# Substitutions in a minibinder against a bacterial DUF3291 protein

The target is a bacterial DUF3291 domain-containing protein.

Target sequence: MTLEEMNLPYRQDYCLAQINIALMKAPIDDPIMAEFAAALNEVNSVADHSPGFVWRLQTASGNATNIRVYPDPRMLVNLSIWQSVEQLKSYVYKSLHGEFFIRRRNWFEKYQGEHFAMWWIPTGYLPTVEEGKAKLEHLTLCGDSPECFTFAKPWPPPLVERHNNSSAPERI

Starting minibinder: QKSFSLFELLSGDEEGEVELPKDEYQSFLEFAKFLGLDVDPDAEPEVSDEWIPFNLIEDRFRMKHVRDEDGEIVLVVRKLKAN

Predicted complex (target, then binder):
């Protein structure tokens, strides 16, 4: 109970990185995609103002639709940083992001591989899309682990400190 | 009870119900599984009078498969009154 006595937010050494991918049925400017494309600013604005949001990958356009890291140009890639699994989950559940996930067959092809991964990063570190792609590949090969995971089996952040000194006395 | 879309029911504060036809309930169960609920979206639905609780963010939700008035299997999602 040593670090608790200092009343520090001891979990702030790490933030949660998240990548998700989706194969669009057509290019973002195609009429089939119009409802999704029209919602992007609102979905991103809700994320930007959500508890626990830290950062998201975007170009000058304000979104990530121009990011190209997969051979198929219809592969949409999203990368973001959050303070916790629970805060990201709440955003996904309560926002238009969740509605678009539920209705995703309107705009996105069925994808066979892993499409969503989370992993802990040191606070202040900015992940790359290539790093996130490697996390999806690792998830496919190894499943949820301390390296990367999903909401089905989340892993806690690495603990740097608080009780590495397990000699702290019991307290009543 | 009021008529809701699924998203209005999930995101709002009011009690209510929604009936989801097959293509919609499969998408919903995929979403629930994505958020960590232990469900199988591909399993054959089993009609039941028993409400199944589910807790994605809050514990106000229940669901069950029923037959509708046309004989099709649907998923009923219910949000209970807040305390």
């Amino acid at each position: 109970m040593t670090l608790e006595e200092m009343n520090l937010p001891y979990r702030q050494d790490y933030c949660l990185a998240q990548i998700n991918i989706a194969l669009m049925k057509a290019p973002i400017d195609d009429p089939i995609m119009a409802e999704f494309a029209a919602a992007l600013n609102e979905v991103n604005s809700v994320a930007d103002h959500s508890p626990g949001f830290v950062w998201r990958l975007q170009t000058a356009s304000g979104n990530a639709t121009n990011i190209r890291v997969y051979p198929d140009p219809r592969m949409l890639v999203n990368l973001s940083i959050w303070q916790s699994v629970e805060q990201l989950k709440s955003y996904v559940y309560k926002s238009l992001h969740g509605e678009f996930f539920i209705r995703r067959r309107n705009w996105f092809e069925k994808y066979q591989g892993e499409h969503f991964a989370m992993w802990w990063i040191p606070t202040g570190y900015l992940p790359t899309v290539e790093e996130g792609k490697a996390k999806l590949e690792h998830l496919t090969l190894c499943g949820d682990s301390p390296e990367c995971f999903t909401f089905a089996k989340p892993w806690p952040p690495p603990l740097v400190e608080r009780h590495n000194n397990s000699s702290a006395p019991e307290r009543i | 009870q009021k008529s809701f879309s699924l998203f209005e029911l999930l995101s709002g504060d009011e009690e209510g119900e929604v009936e989801l036809p097959k293509d919609e309930y499969q998408s919903f169960l995929e979403f629930a599984k994505f958020l960590g609920l232990d469900v199988d979206p591909d399993a054959e639905p089993e009609v039941s009078d028993e409400w199944i609780p589910f807790n994605l963010i809050e514990d106000r939700f229940r669901m069950k498969h029923v037959r509708d008035e046309d004989g099709e299997i649907v998923l009923v999602v219910r949000k209970l009154k807040a305390n």

All structures and binding effects here are computed, and none has been tested by experiment.

## Mutant 1

Q: Binder F31, in helix 2, packs against target G98, F101 and I102, while binder loop residue I57 rests on target K89, S90 and Y93. What does F31H/I57E do?

A: It is predicted to bind more weakly, so the starting sequence remains the working design. No reliable pose emerges, leaving it unclear whether either polar replacement or their combination is responsible.

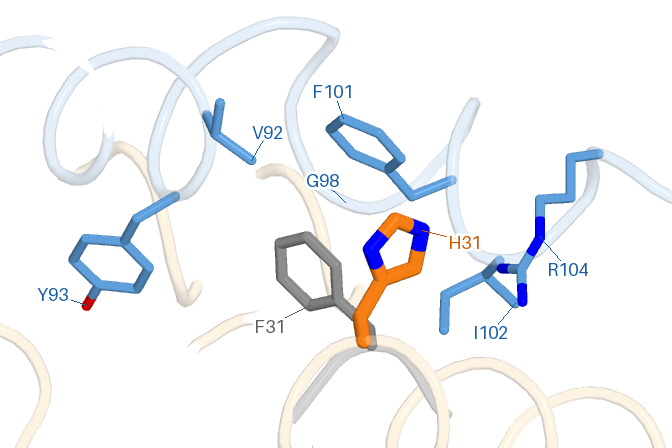
F31H near target G98, F101 and I102, with the old side chain gray, the new one orange and target residues blue. The close-ups each come from a single predicted structure, whose polar contacts are dashed; some don't hold up in repeat predictions, and the text doesn't count them.

## Mutant 2

Q: Binder E30, in helix 2, forms a salt bridge with target R104, and F61, in strand 3, touches target Y93. How does E30K/F61Y fare?

A: A much weaker binder is expected, and the mutant is dropped. Its placement is uncertain, but lysine beside arginine would plausibly turn attraction into repulsion. F61Y may also contribute.

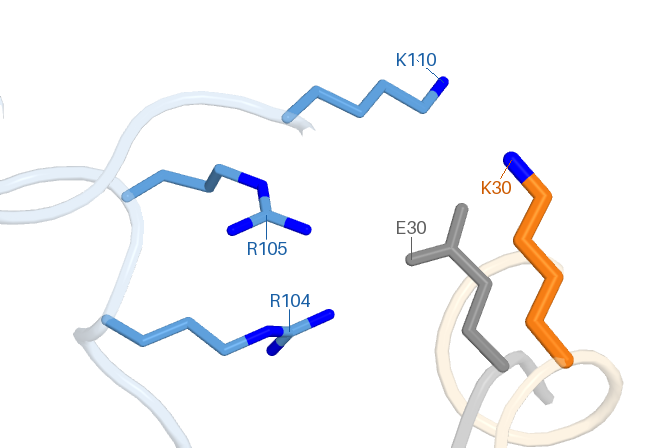
E30K with target R104, R105 and K110.

## Mutant 3

Q: In binder helix 2, S27 touches target I102 and F31 lies against target G98, F101 and I102. Binder loop residue E58 has no steady contact. What follows from S27D/F31H/E58Q?

A: Predicted binding is weaker, and the working design stands. Without a dependable pose, contacts cannot explain the loss.

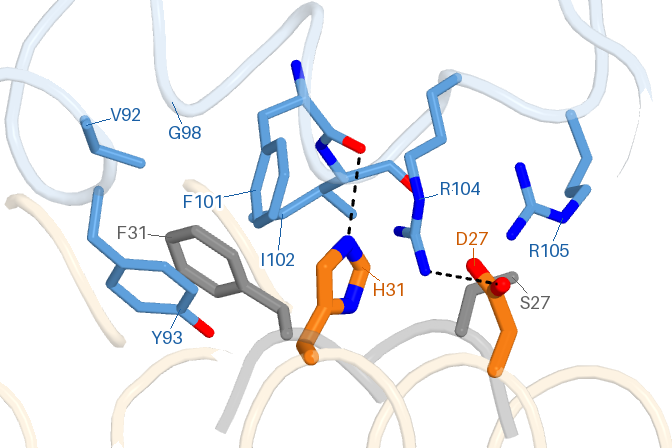
F31H and S27D near target F101, I102, R104 and R105.

## Mutant 4

Q: In binder helix 2, F34 packs on target F101, F116 and F151. L35 meets target K89, V92, Y93 and F151, with a backbone hydrogen bond to K89. What about F34V/L35W?

A: The pair is predicted to bind far more weakly and is discarded. The model cannot place it convincingly. Valine may underfill the aromatic pocket, while tryptophan may crowd the neighboring site.

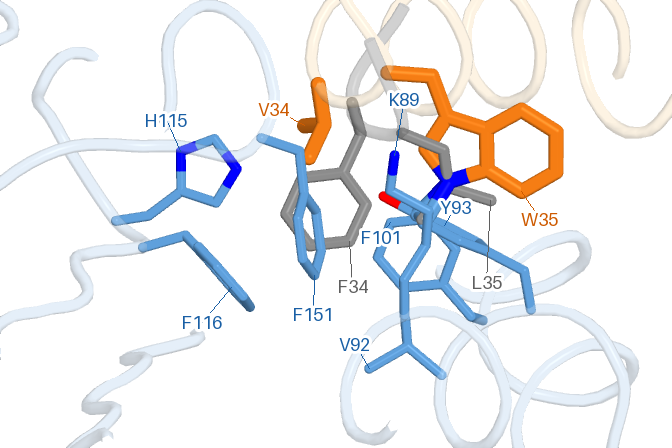
L35W and F34V among target K89, Y93, F101, F116 and F151.

## Mutant 5

Q: Binder S27 and F31 both touch target I102, F31 also reaches target G98 and F101, and F34 sits among target aromatic rings. How does S27D/F31N/F34Y compare?

A: It is expected to be a weaker binder and is not kept. The pose is unresolved, though asparagine's smaller surface or a buried tyrosine hydroxyl could suit this nonpolar patch poorly.

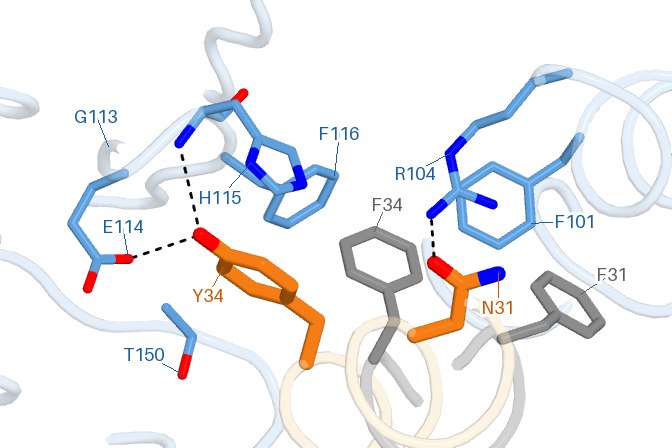
F34Y and F31N near target F101, H115 and F116.

## Mutant 6

Q: Binder S27 rests on target I102, and binder I57 on target K89, S90 and Y93. What happens with S27D/I57E?

A: This mutant is predicted to bind much more tightly and becomes the working design. D27 makes a backbone hydrogen bond with target R104, while E57 hydrogen-bonds to target S90 and still packs on Y93. Binder F7 gains target G98 and I102, and S11 gains K94. Binder L10 loses its backbone hydrogen bond to target Y93, F61 leaves Y93, and F31 leaves G98.

The acids probably suit the basic edges of the site. Each has already appeared in mutants with weaker predicted binding, so the accompanying substitutions seem to matter.

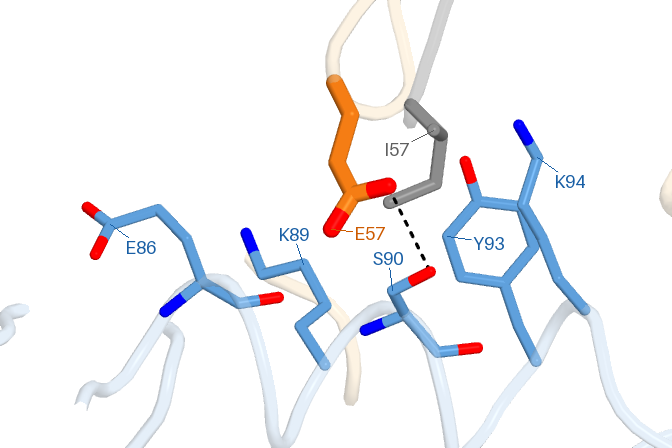
I57E with target K89, S90, Y93 and K94.

## Mutant 7

Q: Binder L6, in helix 1, packs on target I102, and F31 now touches target Y93, F101 and I102. Binder loop residue L37 has no stable contact. What does L6A/F31H/L37A do?

A: A stronger binder is expected, and all three substitutions are carried forward. A6 only grazes target I102, while H31 keeps F101 and I102. A37 still has no steady partner. Binder E57 gains packing and a salt bridge with target K89, although E30 loses its bridge to R104, F7 leaves I102 and F34 leaves V92.

Smaller side chains may let the binder settle differently. F31H evidently can be accommodated in this background, but no substitution can take the credit alone.

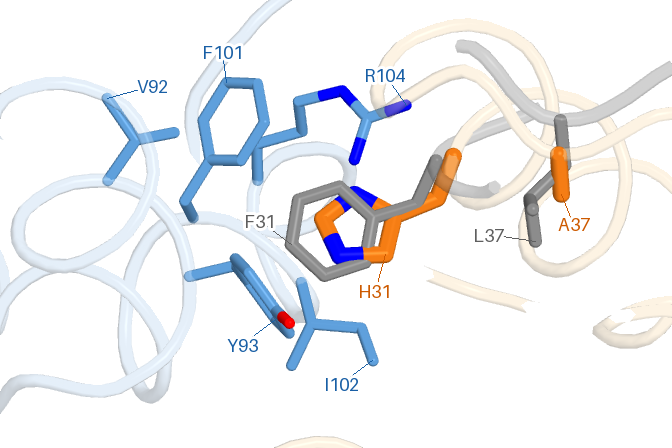
F31H and L37A with target Y93, F101 and I102.

## Mutant 8

Q: In binder helix 1, A6 brushes target I102 and S11 touches target K94. Binder D27 now forms a salt bridge with target R105. How does A6W/S11Q/D27Q fare?

A: Predicted binding falls sharply, so the working design is unchanged. No trustworthy complex results. Glutamine at 27 lacks the charge for a salt bridge, and the larger helix 1 residues may not fit.

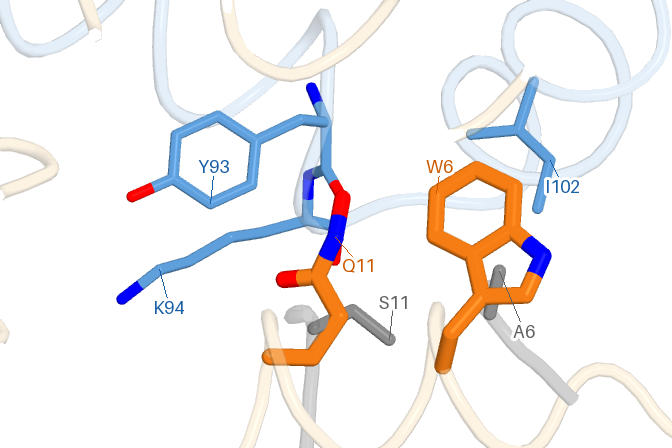
S11Q and A6W near target Y93, K94 and I102.

## Mutant 9

Q: Binder L56, in strand 2, packs on target Y93. Binder E58 has no steady partner, and D59, in strand 3, skims target K94. What follows from L56I/E58Q/D59N?

A: The mutant is predicted to bind more tightly and takes over as the working design. I56 retains target Y93, while Q58 and N59 make no lasting contacts. Binder E30 gains a salt bridge with target R105, F34 regains V92 and L35 packs on K89, but E57 loses its bridge to K89.

The local contacts do not explain the gain. Removing charges around E57 or adding a strand-favoring isoleucine might help indirectly.

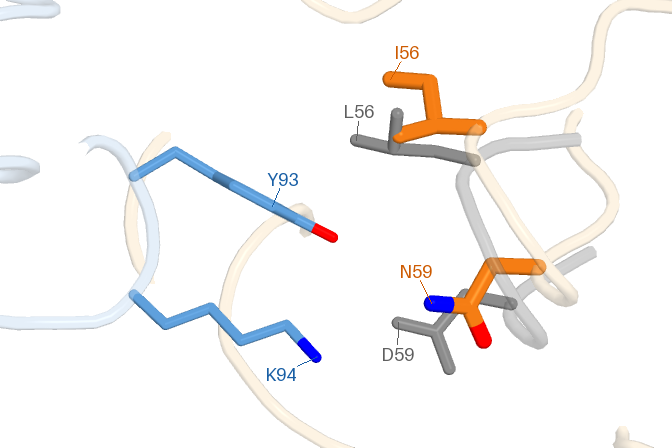
L56I and D59N beside target Y93 and K94.

## Mutant 10

Q: Binder F7, in helix 1, lies across target K94, S95, G98 and E99. F28, in helix 2, makes only glancing contact with target I102. What about F7Y/F28Y?

A: It is expected to be a far weaker binder and is set aside. The docking is uncertain. Either added hydroxyl might disrupt close packing, against the target or within the binder.

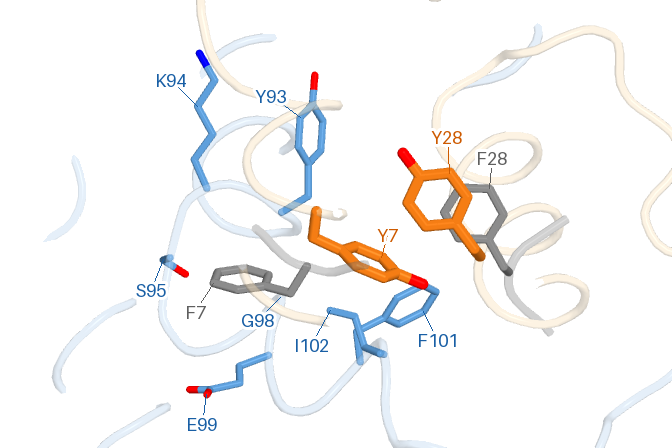
F7Y and F28Y near target S95, G98, E99 and I102.

## Mutant 11

Q: Binder L35 packs on target K89 and Y93, with a backbone hydrogen bond to K89. I56 touches target Y93, and E57 hydrogen-bonds to it while resting on K89. How does L35V/I56Y/E57I compare?

A: Much weaker binding is predicted, and none of these is retained. Although no clear pose emerges, the likely costs lie around target Y93: valine shortens the reach, tyrosine adds bulk, and isoleucine cannot form the side-chain hydrogen bond.

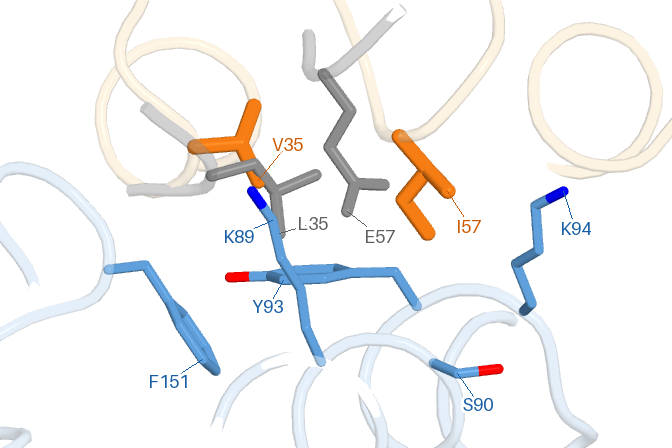
E57I and L35V with target K89, S90 and Y93.

## Mutant 12

Q: Binder F7 covers target K94, S95, G98 and E99, and S11 also touches K94. Q26, in binder helix 2, grazes target K110. What happens with F7Y/S11D/Q26L?

A: This combination is predicted to bind far more weakly and is dropped. Its position on the target is unsettled. F7Y is shared with mutant 10, which casts suspicion on the hydroxyl without isolating its effect.

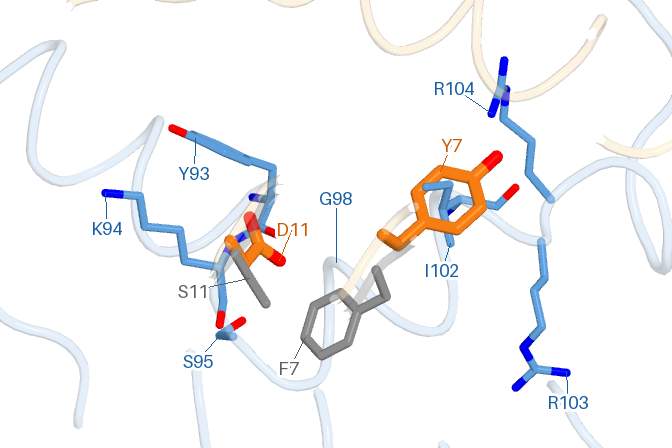
F7Y and S11D overlaid on the working design's pose, near target K94, S95 and G98.

## Mutant 13

Q: Binder L10, in helix 1, packs on target Y93. D27 has a backbone hydrogen bond with target R104 and a salt bridge with R105. What does L10R/D27E do?

A: A much weaker binder is expected, so the working design stays. The pose cannot be trusted. Arginine brings positive charge to a nonpolar contact near target K94, and glutamate keeps the charge at 27 but may be too long.

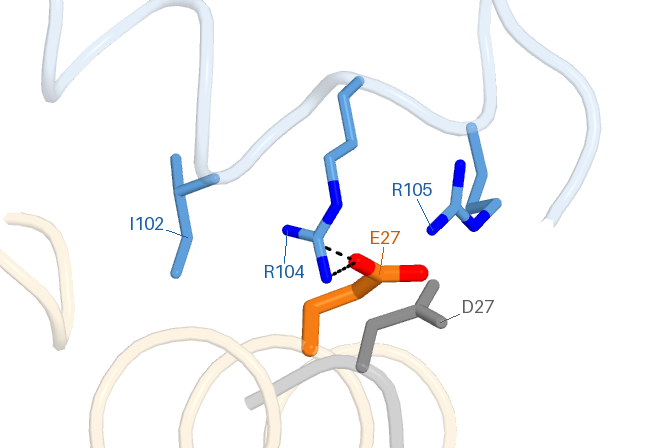
D27E beside target I102, R104 and R105.

## Mutant 14

Q: Binder D27 pairs with target R105, F34 nestles among target V92, F101, H115, F116 and F151, and L35 rests on target K89 and Y93. How does D27R/F34Q/L35D fare?

A: Binding is predicted to weaken greatly, and the mutant is discarded. No convincing arrangement appears. Arginine would probably repel target R105, while the other substitutions put polar groups where hydrophobic side chains were packed.

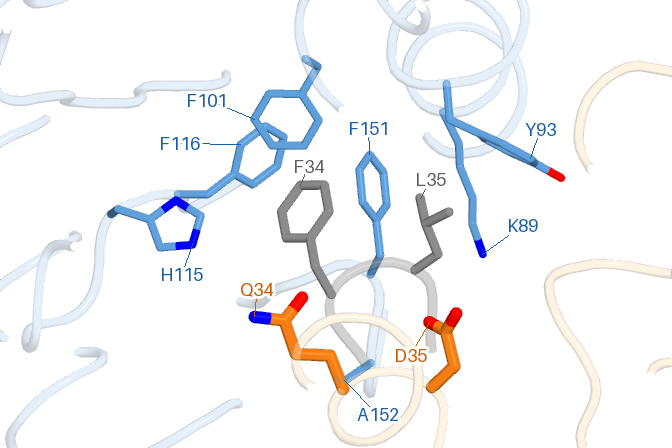
F34Q and L35D overlaid on the working design's pose, near target K89, Y93, F101 and F116.

## Mutant 15

Q: Binder E30 now forms salt bridges with target R104, R105 and K110. F34 fills the target's aromatic pocket, and E57 contacts target K89 and Y93. What follows from E30D/F34Y/E57S?

A: It is expected to be a far weaker binder and is not adopted. With the pose in doubt, the reasons are tentative: aspartate and serine may fall short of their partners, and the pocket may not accept a hydroxyl.

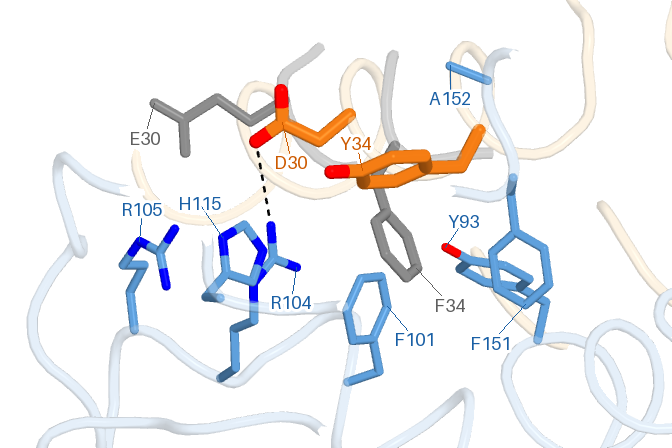
F34Y and E30D near target F101, R104, R105 and F151.

## Mutant 16

Q: Binder F7 lies over target G98 and its neighbors, D27 engages target R104 and R105, and F34 packs among target F101, F116 and F151. What about F7W/D27E/F34M?

A: The prediction is much weaker binding, leaving the working design in place. The mutant has no well-defined pose. Hydrophobicity and charge are broadly preserved, which suggests that shape matters at one or more of these positions.

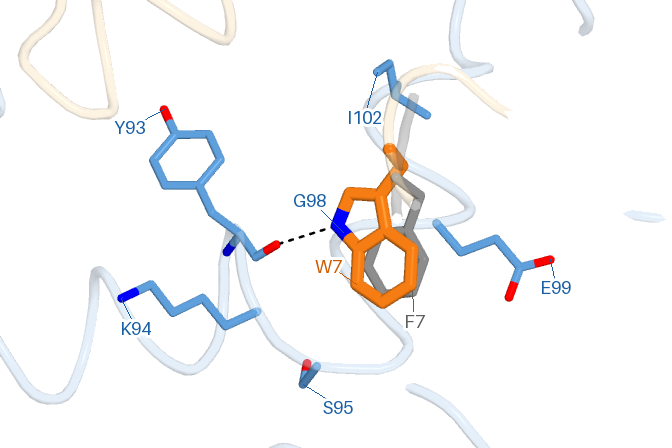
F7W with target K94, S95, G98 and E99.

## Mutant 17

Q: Binder A6 packs on target I102, D27 engages target R104 and R105, and E57 contacts target K89 and Y93. How does A6L/D27S/E57I compare?

A: It is predicted to bind far more weakly and is not kept. Its placement is unreliable. All three positions revert to their starting residues, and the loss of both acids fits their apparent value in mutant 6, though A6L may contribute.

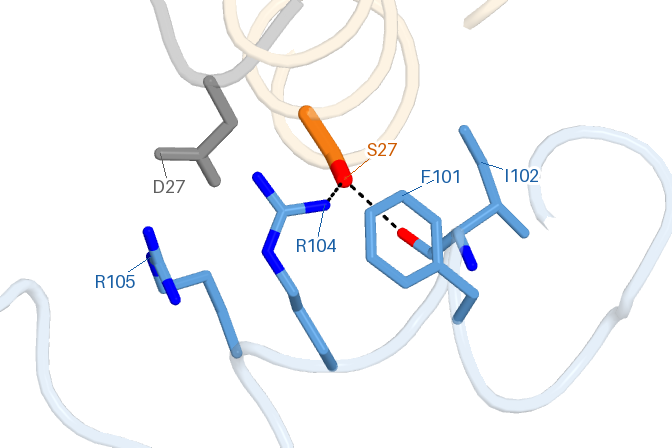
D27S near target I102, R104 and R105.

## What the target wants from a binder

The best design is mutant 9, carrying L6A/S27D/F31H/L37A/L56I/I57E/E58Q/D59N. It has a confidently modeled interface and is expected to be a much stronger binder than the starting sequence.

Final sequence: QKSFSAFELLSGDEEGEVELPKDEYQDFLEHAKFLGADVDPDAEPEVSDEWIPFNIEQNRFRMKHVRDEDGEIVLVVRKLKAN

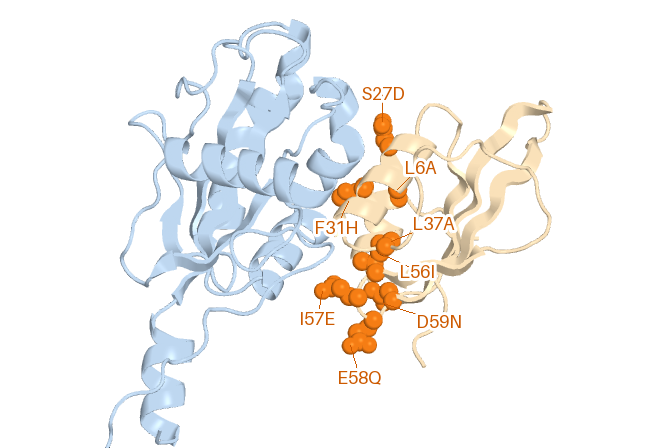
The final complex, with the target pale blue, the binder pale orange and side chains that differ from the start as orange spheres.

The predictions favor a hydrophobic center bordered by acids, although every mutant combines substitutions, so individual preferences are inferred. In the center, they favor binder phenylalanine at 34, among target V92, F101, H115, F116 and F151, and at 7, over target G98. Aliphatic side chains at binder 10, 35 and 56 suit target Y93. Binder A6 and H31 fit beside target I102 once the acids at 27 and 57 are present.

At the edges, the models favor binder D27 and E30 facing the target's basic R104, R105 and K110, and binder E57 beside target K89 and Y93.

The predictions argue against positive charge at binder 10, 27 or 30, against removing or resizing those acids, and against bulky residues at 6. They also disfavor changing the size or polarity of F7, F34 and L35, even by as little as a hydroxyl on either ring.